# Talking Through a Minibinder for a P-II Family Nitrogen Regulator

The target was a P-II family nitrogen regulator from a Planctomycetota bacterium.

Target sequence: MKLVVGIVRPERLEAVKEELARAKVFRLTVSDAQGFAPTDGPGAASAAAAYARAAGGAEPVRKVKLEVAVNEPFVEPTVQAILRGANGGEGASNSSGGDGVVFVLPLDEAVRIRTGERGPEAI

Starting binder: DDEYEAFVILDKDGKVVKIFVVIKDEAMTAKDVLKELGIDEKDVKTQKGYAIFDGKERPAIVFTFKQ

Structure prediction before any mutation:
Amino acid sequence: MKLVVGIVRPERLEAVKEELARAKVFRLTVSDAQGFAPTDGPGAASAAAAYARAAGGAEPVRKVKLEVAVNEPFVEPTVQAILRGANGGEGASNSSGGDGVVFVLPLDEAVRIRTGERGPEAI
Amino acid sequence: DDEYEAFVILDKDGKVVKIFVVIKDEAMTAKDVLKELGIDEKDVKTQKGYAIFDGKERPAIVFTFKQ
Repeated sequence: MKLVVGIVRPERLEAVKEELARAKVFRLTVSDAQGFAPTDGPGAASAAAAYARAAGGAEPVRKVKLEVAVNEPFVEPTVQAILRGANGGEGASNSSGGDGVVFVLPLDEAVRIRTGERGPEAI
Repeated sequence: DDEYEAFVILDKDGKVVKIFVVIKDEAMTAKDVLKELGIDEKDVKTQKGYAIFDGKERPAIVFTFKQ
């Protein structure tokens, strides 16, 4: 089992959800996030500067975090669905930059609250 | 910026709860990132995975602040 995490532009969320539905992925959680897009400023783009901005510094870029718990066969389809939705197709927003990112993390256990089912059957 | 890239998750009060990191330079470690961010490693839980970034699979690290 894996946890697939997308951090995407808010205006792309609906397109990502549509692509996930086409891939038969219907269960996800969505939360607000702030990302630090690459800056064009002179010598200012560093992880320390990005963290300082989030901790009360300069203006952060608004993002959306979505999380999907998937069994191994669905990892690649889920990743590709998020990438397609976030990108908006090849030419849709190519000039605006900051299309987002997909993380894949280990998920040790899932437990279905209603039934107590564990592991792959819980998701 | 050419060594890693970070994405910060905030709660409703604006406090940092998680940091997602994409590693661009494979020599870069979780401890190196924490040092650059000014974060004590005892204050976070660290998880490793991978990310798809710029069409490439790269090492990823997630720091979760302890409550």

Every structure, contact and verdict on binding in this talk was computed by structure prediction; none was measured at the bench.

## Strand 1 and the target's Phe103

The first candidate carried p.Glu5Val, and it was predicted to improve binding, so it became the working design. Position 5 is in the binder's first strand, where both the old glutamate and the new valine lay against the target's Pro38. An uncharged side chain probably suits that proline better than a charged one. Next door, the binder's Phe7 picked up the target's Ala37 and Pro38 but let go of Ile7.

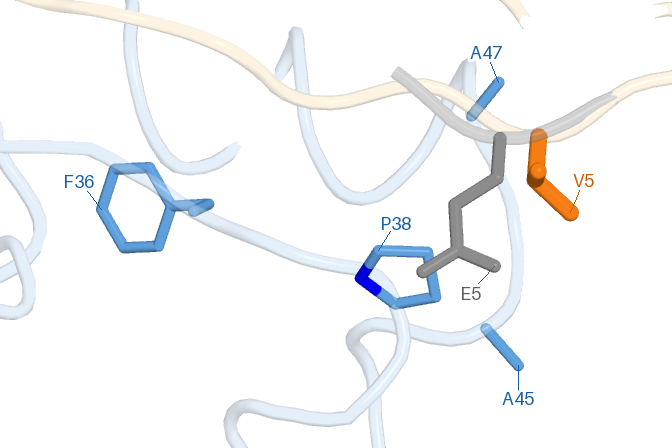
Close-up of p.Glu5Val, old side chain gray, new one orange and target residues blue, including Pro38 and Ala47. Here and below, any dashes link polar atoms that lie close in one sampled model; some don't hold up in repeat predictions, and the text doesn't count them.

The next candidate paired p.Val8Met with p.Ala51Met. The predicted effect was strongly negative, and the working design stayed as it was. Val8, in strand 1, had paired backbone to backbone with the target's Phe36 and rested on Ala50; Ala51, in strand 3, had sat against Phe103. The model gave no trustworthy placement for the double mutant, so its new contacts can't be read. Both methionines are longer than what they replaced, but this result can't say which one did the harm.

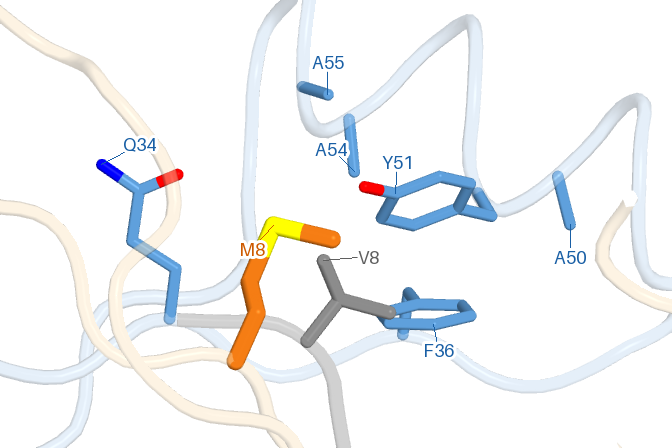
Close-up of p.Val8Met with the target's Phe36, Ala50 and Tyr51 among the residues drawn.

Then came p.Phe7Trp together with p.Phe20Tyr. The pair was favored by the calculation and was carried forward. Phe7 had touched the target's Ala37, Pro38, Val101 and Phe103. Trp7 kept all four, regained Ile7, and its side chain hydrogen-bonded to the backbone of Asp99. Tyr20, in strand 2, held the same neighbors as before: Val5, Ile7 and Phe103. The larger tryptophan's wider contact is a likely reason for the gain, though the two mutations were never separated.

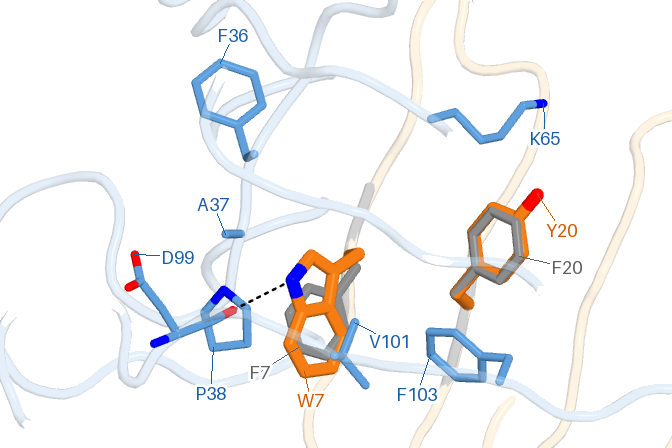
Close-up of p.Phe7Trp and p.Phe20Tyr near the target's Pro38, Asp99, Val101 and Phe103.

## The helix and the outer strands

The following candidate made a single change, p.Glu36Ala, and the calculation saw essentially no difference. The working design was kept. Position 36 is in the binder's helix and had no lasting contact with the target before or after, which fits the flat result. The neighboring Leu37 lost its contact with the target's Ala48, apparently at little cost.

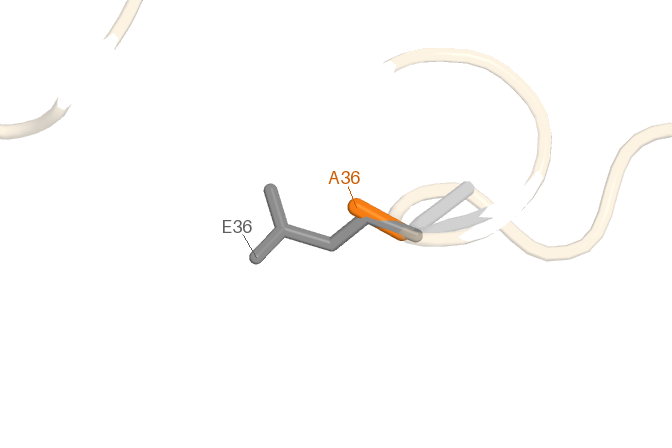
Close-up of p.Glu36Ala, with no target residue near enough to be drawn.

With p.Asp2Thr and p.Ala60Trp made together, binding was predicted to be badly impaired, and the candidate was dropped. Asp2, near the binder's start, had touched the target's Ser46, and Ala60, in strand 4, had sat against Phe103. Again the model offered no reliable placement, so the new contacts are unknown. Tryptophan is far bulkier than alanine and may not have fitted, but threonine's share remains open.

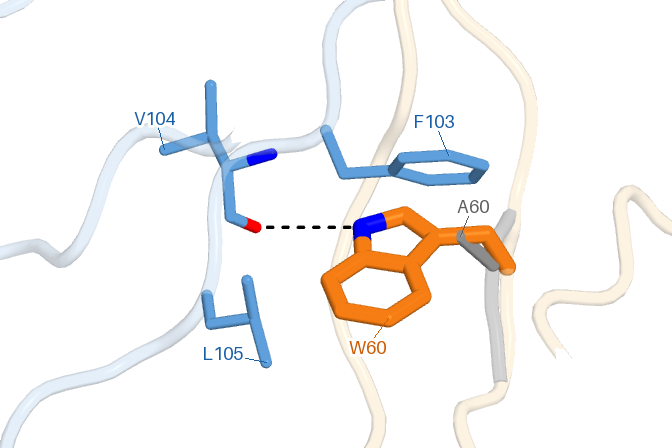
Close-up of p.Ala60Trp beside the target's Phe103, Val104 and Leu105.

Another pair, p.Trp7Met and p.Phe65Ile, was disfavored by the calculation, leaving the working design in place. Met7 still reached the target's Ile7, Ala37 and Val101, but lost Pro38, Phe103 and the hydrogen bond to Asp99's backbone. Phe65, in strand 4, had only grazed Tyr51, and isoleucine did not reach it at all. Both mutations removed an aromatic ring, and the greater loss of contact was at position 7.

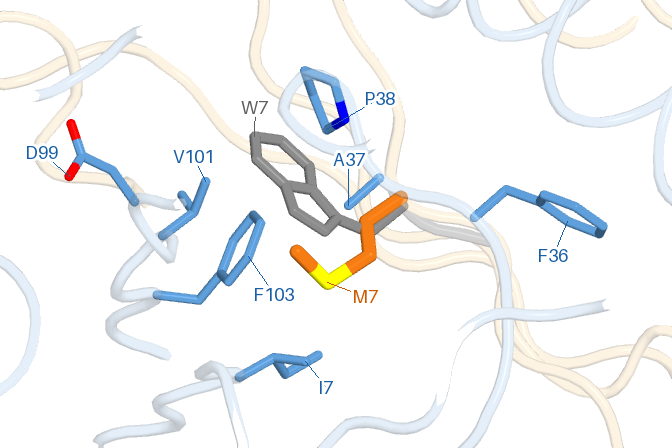
Close-up of p.Trp7Met near the target's Pro38, Asp99, Val101 and Phe103.

For p.Val16Phe with p.Ala60Val, the predicted effect was negative, and large; neither was kept. In its loop, Phe16 held the target's Tyr51 and added Ala54 and Ala55. Val60 stayed against Phe103, as the alanine had. Elsewhere, Tyr20 came away from Val5, and Val22 from Phe103. Those losses look too modest to account for so steep a drop, and the contacts leave it unexplained.

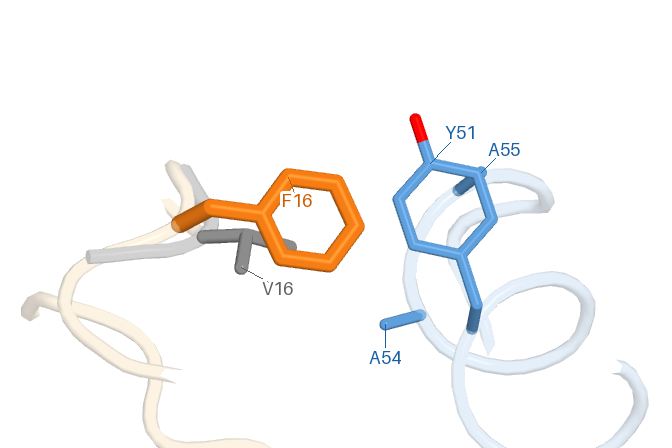
Close-up of p.Val16Phe with the target's Tyr51, Ala54 and Ala55.

## Strand 3, facing Phe103

Next, p.Ala51Leu was tested by itself, and it was predicted to impair binding severely. The working design did not change. Leu51 kept the target's Phe103 and added Ser95. Beside it, though, Ile52 gave up its backbone pairing with Val102 for one with Ser95, and lost Leu83. The larger side chain probably could not fit without disturbing the strand around it. Because this mutation stood alone, the verdict belongs to it.

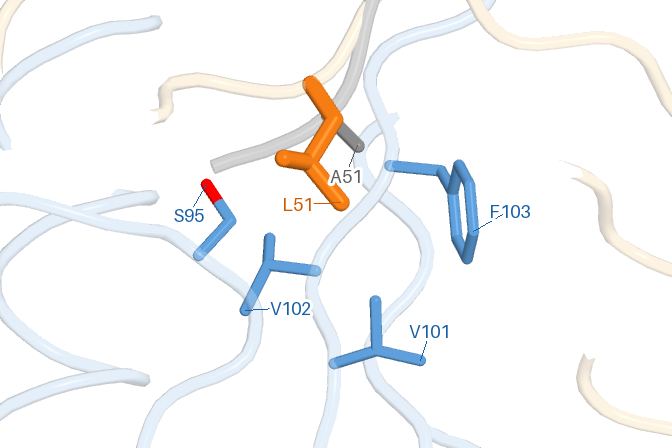
Close-up of p.Ala51Leu with the target's Ser95, Val101, Val102 and Phe103.

The same position came up again in p.Lys18Gln plus p.Ala51Met. The calculation disfavored the pair, and it was not adopted. Lys18, in strand 2, had brushed against the target's Lys65, two like charges close together; Gln18 formed a hydrogen bond with that lysine instead. Met51 kept Phe103 and added Val101, while Ile52 again lost Leu83 and Trp7 lost Ile7. The glutamine's new bond did not rescue the candidate, and the extra bulk at 51 is a plausible culprit.

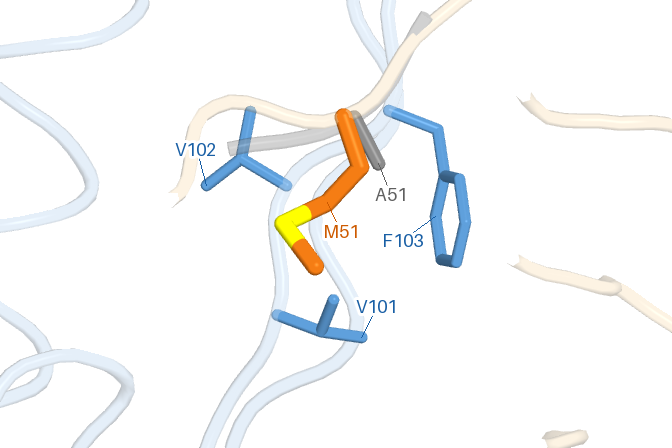
Close-up of p.Ala51Met with the target's Val101, Val102 and Phe103.

## The binder's leading edge

One candidate shifted bulk along strand 1, with p.Ala6Trp and p.Trp7Val together. Its predicted effect was strongly negative, so the working design stood. Ala6 had touched only the target's Ala47; Trp6 spread across Phe36, Ala37, Pro38, Ala45, Ser46, Ala47 and Ala50. Val7 kept just Ile7, losing Ala37, Pro38, Val101, Phe103 and the bond to Asp99's backbone. Contacts gained at 6 evidently did not make up for the whole change, and valine is probably too small to do tryptophan's job at 7.

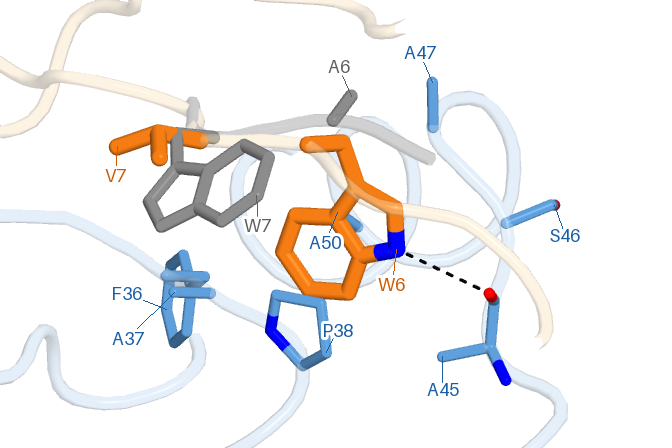
Close-up of p.Ala6Trp and p.Trp7Val near the target's Phe36, Pro38, Ala47 and Ala50.

The next pair, p.Asp2Pro and p.Tyr4Phe, was predicted to improve binding, and both mutations entered the working design. Pro2 left the target's Ser46 and made only light contact with Ala45. Phe4, in strand 1, stayed on Ala47 as the tyrosine had. Further off, Phe65 gained Tyr51, while Leu37 exchanged Tyr51 for Ala47. Phenylalanine lacks tyrosine's polar hydroxyl, which may suit a nonpolar alanine, but the gain can't be divided between the two.

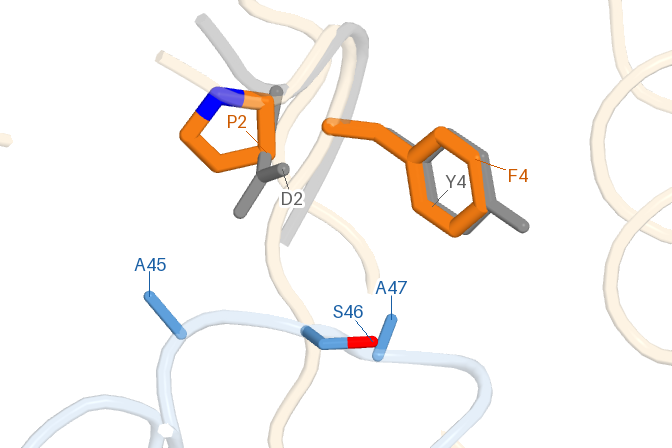
Close-up of p.Asp2Pro and p.Tyr4Phe beside the target's Ala45, Ser46 and Ala47.

## The middle of strand 1

With p.Ile9Thr and p.Glu36Ala combined, the predicted effect was negative, and the working design was retained. Ile9 had lightly touched the target's Ile7, Gln34 and Gly35; Thr9 met Ala33 instead. Glu36 lost a faint contact with Ala48. Tyr20 gained a hydrogen bond to Lys65, but Phe4 and Ala6 both came off Ala47. Since p.Glu36Ala alone had been neutral in an earlier background, the smaller, more polar threonine is the likelier cause.

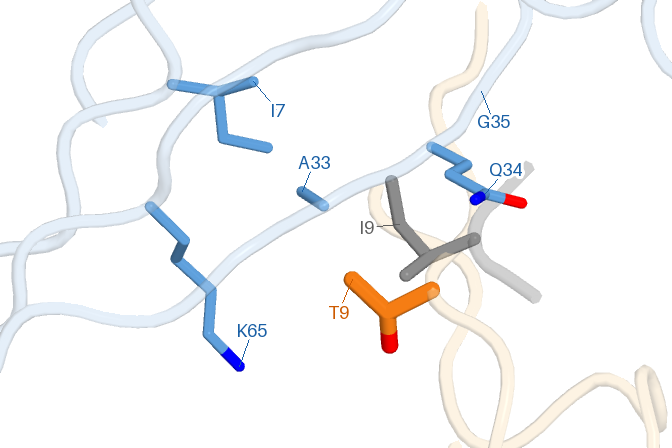
Close-up of p.Ile9Thr with the target's Ile7, Ala33, Gln34 and Lys65.

Then p.Glu3Pro was joined to p.Val8Gln. This candidate was disfavored by the calculation and set aside. Position 3 had no lasting contact with either residue. Gln8 moved its backbone pairing from the target's Phe36 to Gln34, hydrogen-bonded to Gln34 as well, and lost Ala50 and Tyr51. The binder's whole placement shifted, and Trp7 lost Ala37 and Pro38. Polar glutamine seems a poor replacement for valine against nonpolar neighbors.

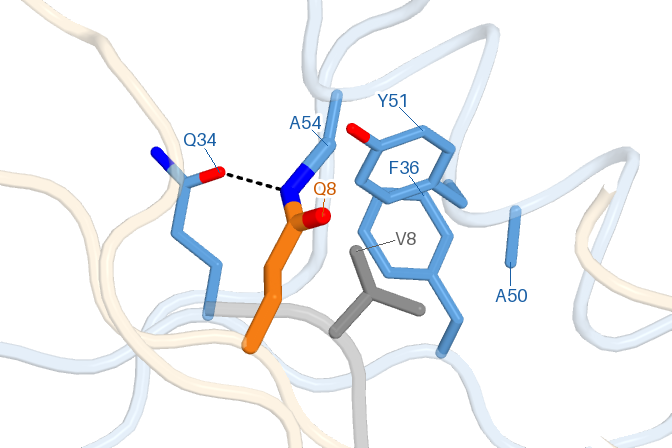
Close-up of p.Val8Gln with the target's Gln34, Phe36, Ala50 and Tyr51.

A candidate with p.Ile9Met and p.Ala60Leu left predicted binding about where it was, and the working design was not replaced. Met9 settled on the target's Ile7, while Leu60 kept Phe103 and added Leu105. Against that, Trp7 lost Ile7, Tyr20 lost Val5 and Val22 lost Phe103. Gains and losses may simply have offset one another.

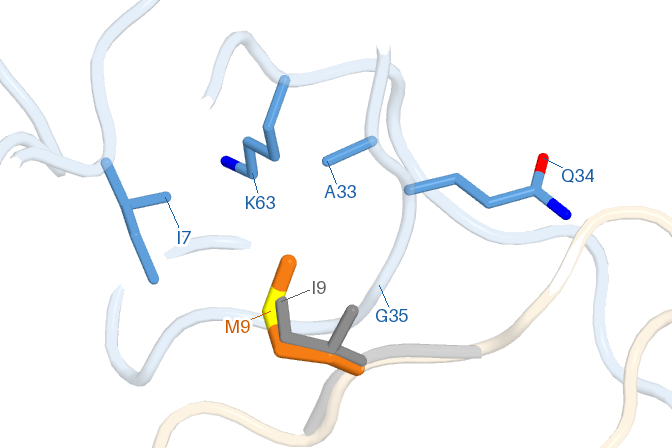
Close-up of p.Ile9Met near the target's Ile7, Gln34 and Gly35.

Glutamine returned in p.Val8Gln with p.Ala27Lys, and the pair was predicted to impair binding; the working design held. Position 27, in a loop, had no lasting target contact before or after. Gln8 repeated its earlier behavior: bonds to the target's Gln34, Ala50 and Tyr51 lost, and Trp7 away from Ala37 and Pro38. With a different partner and the same pattern, the polar side chain at 8 looks the more likely cause.

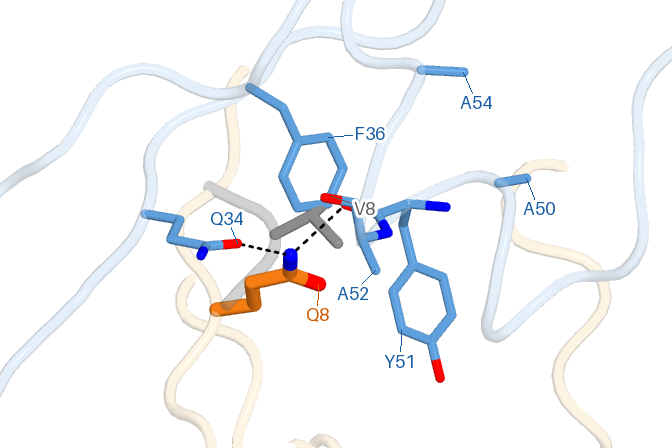
Close-up of p.Val8Gln with the target's Gln34, Phe36, Ala50 and Tyr51.

Two phenylalanines came next, p.Ala6Phe and p.Trp7Phe, and the calculation judged the pair unfavorable. It went no further. Phe6 reached the target's Pro38, Ala50 and Tyr51 but left Ala47. Phe7 held Ile7, Val101 and Phe103 and added Gly35, yet lost Ala37 and Pro38. The smaller ring at 7 may explain part of the decline, though the change at 6 can't be excluded.

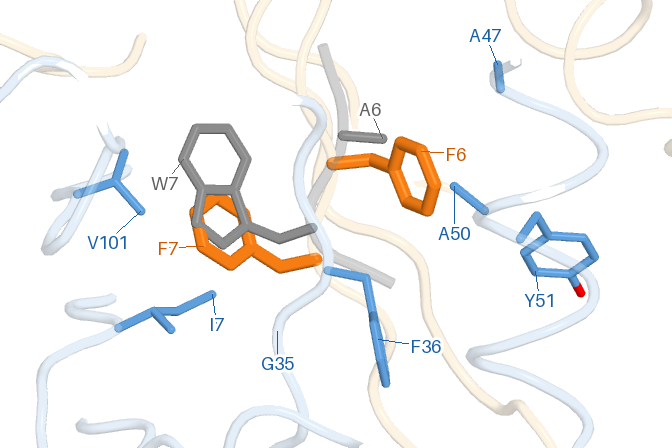
Close-up of p.Ala6Phe and p.Trp7Phe near the target's Ile7, Gly35, Ala50 and Val101.

## Strands 1 and 3 together

The candidate after that joined p.Phe4Met to p.Ala51Val. Binding was predicted to be much impaired, and the working design was left alone. Met4 kept the target's Ala47 and added a backbone pairing with it, while Val51 stayed on Phe103. The only listed loss was Val8's contact with Tyr51. The contacts do not account for so large a fall, though Val51 was once more bulkier than alanine.

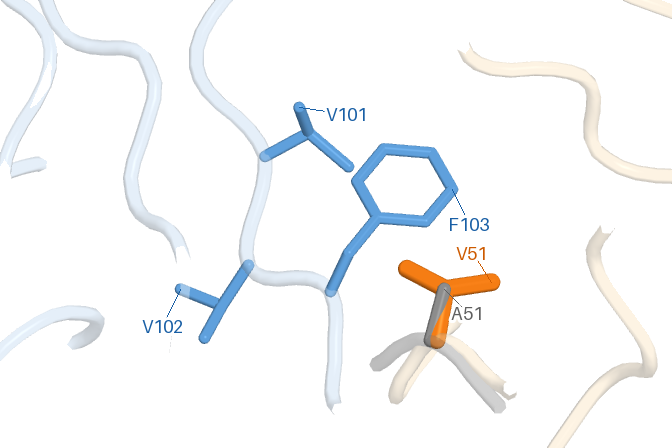
Close-up of p.Ala51Val with the target's Val101, Val102 and Phe103.

## The design that came through

That closed the series. The best design overall was the one set by p.Asp2Pro and p.Tyr4Phe, on top of p.Glu5Val, p.Phe7Trp and p.Phe20Tyr. Its predicted improvement over the starting binder was large.

Final design: DPEFVAWVILDKDGKVVKIYVVIKDEAMTAKDVLKELGIDEKDVKTQKGYAIFDGKERPAIVFTFKQ

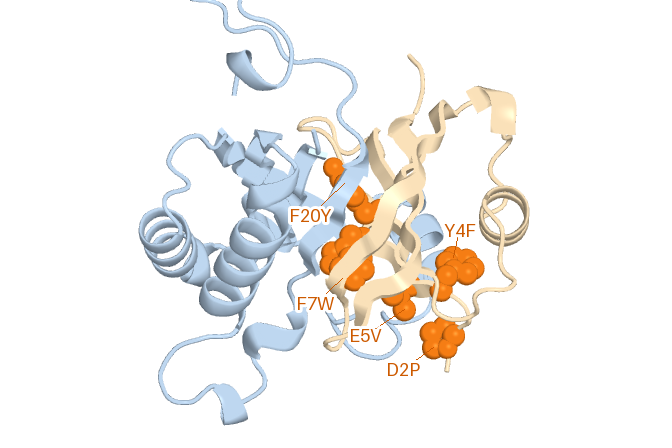
The whole final complex, target pale blue and binder pale orange, with side chains that differ from the start as orange spheres.

## What this target wants from a binder

The predictions favor a nonpolar first strand. At position 5, uncharged valine beat glutamate beside the target's Pro38, and that mutation was tested alone. At 7, they favor tryptophan, which spans Ile7, Ala37, Pro38, Val101 and Phe103; methionine, valine and phenylalanine all fared worse, though always with a companion change. Its bond to Asp99's backbone is absent from the final model, so the broad contact seems the safer feature to keep.

Position 8 appears to want valine: glutamine did poorly twice, and methionine did poorly in a pair. Position 9 seemed to tolerate methionine but probably not threonine. At 4, phenylalanine on Ala47 is favored, with its partner's share unresolved. At 6, small alanine remains the cautious choice, since both aromatic replacements came in losing pairs.

In strand 3, keep alanine at 51, against Phe103. Leucine failed there by itself, and methionine and valine failed in combinations. Position 60 faces Phe103 too, but its lesson is less clear: tryptophan and valine sat in poor pairs, leucine in a neutral one.

What to avoid, then, is charge beside Pro38, polarity at position 8 and added bulk at 51. New contacts alone are no guide: several candidates gained them and were still predicted to bind less well.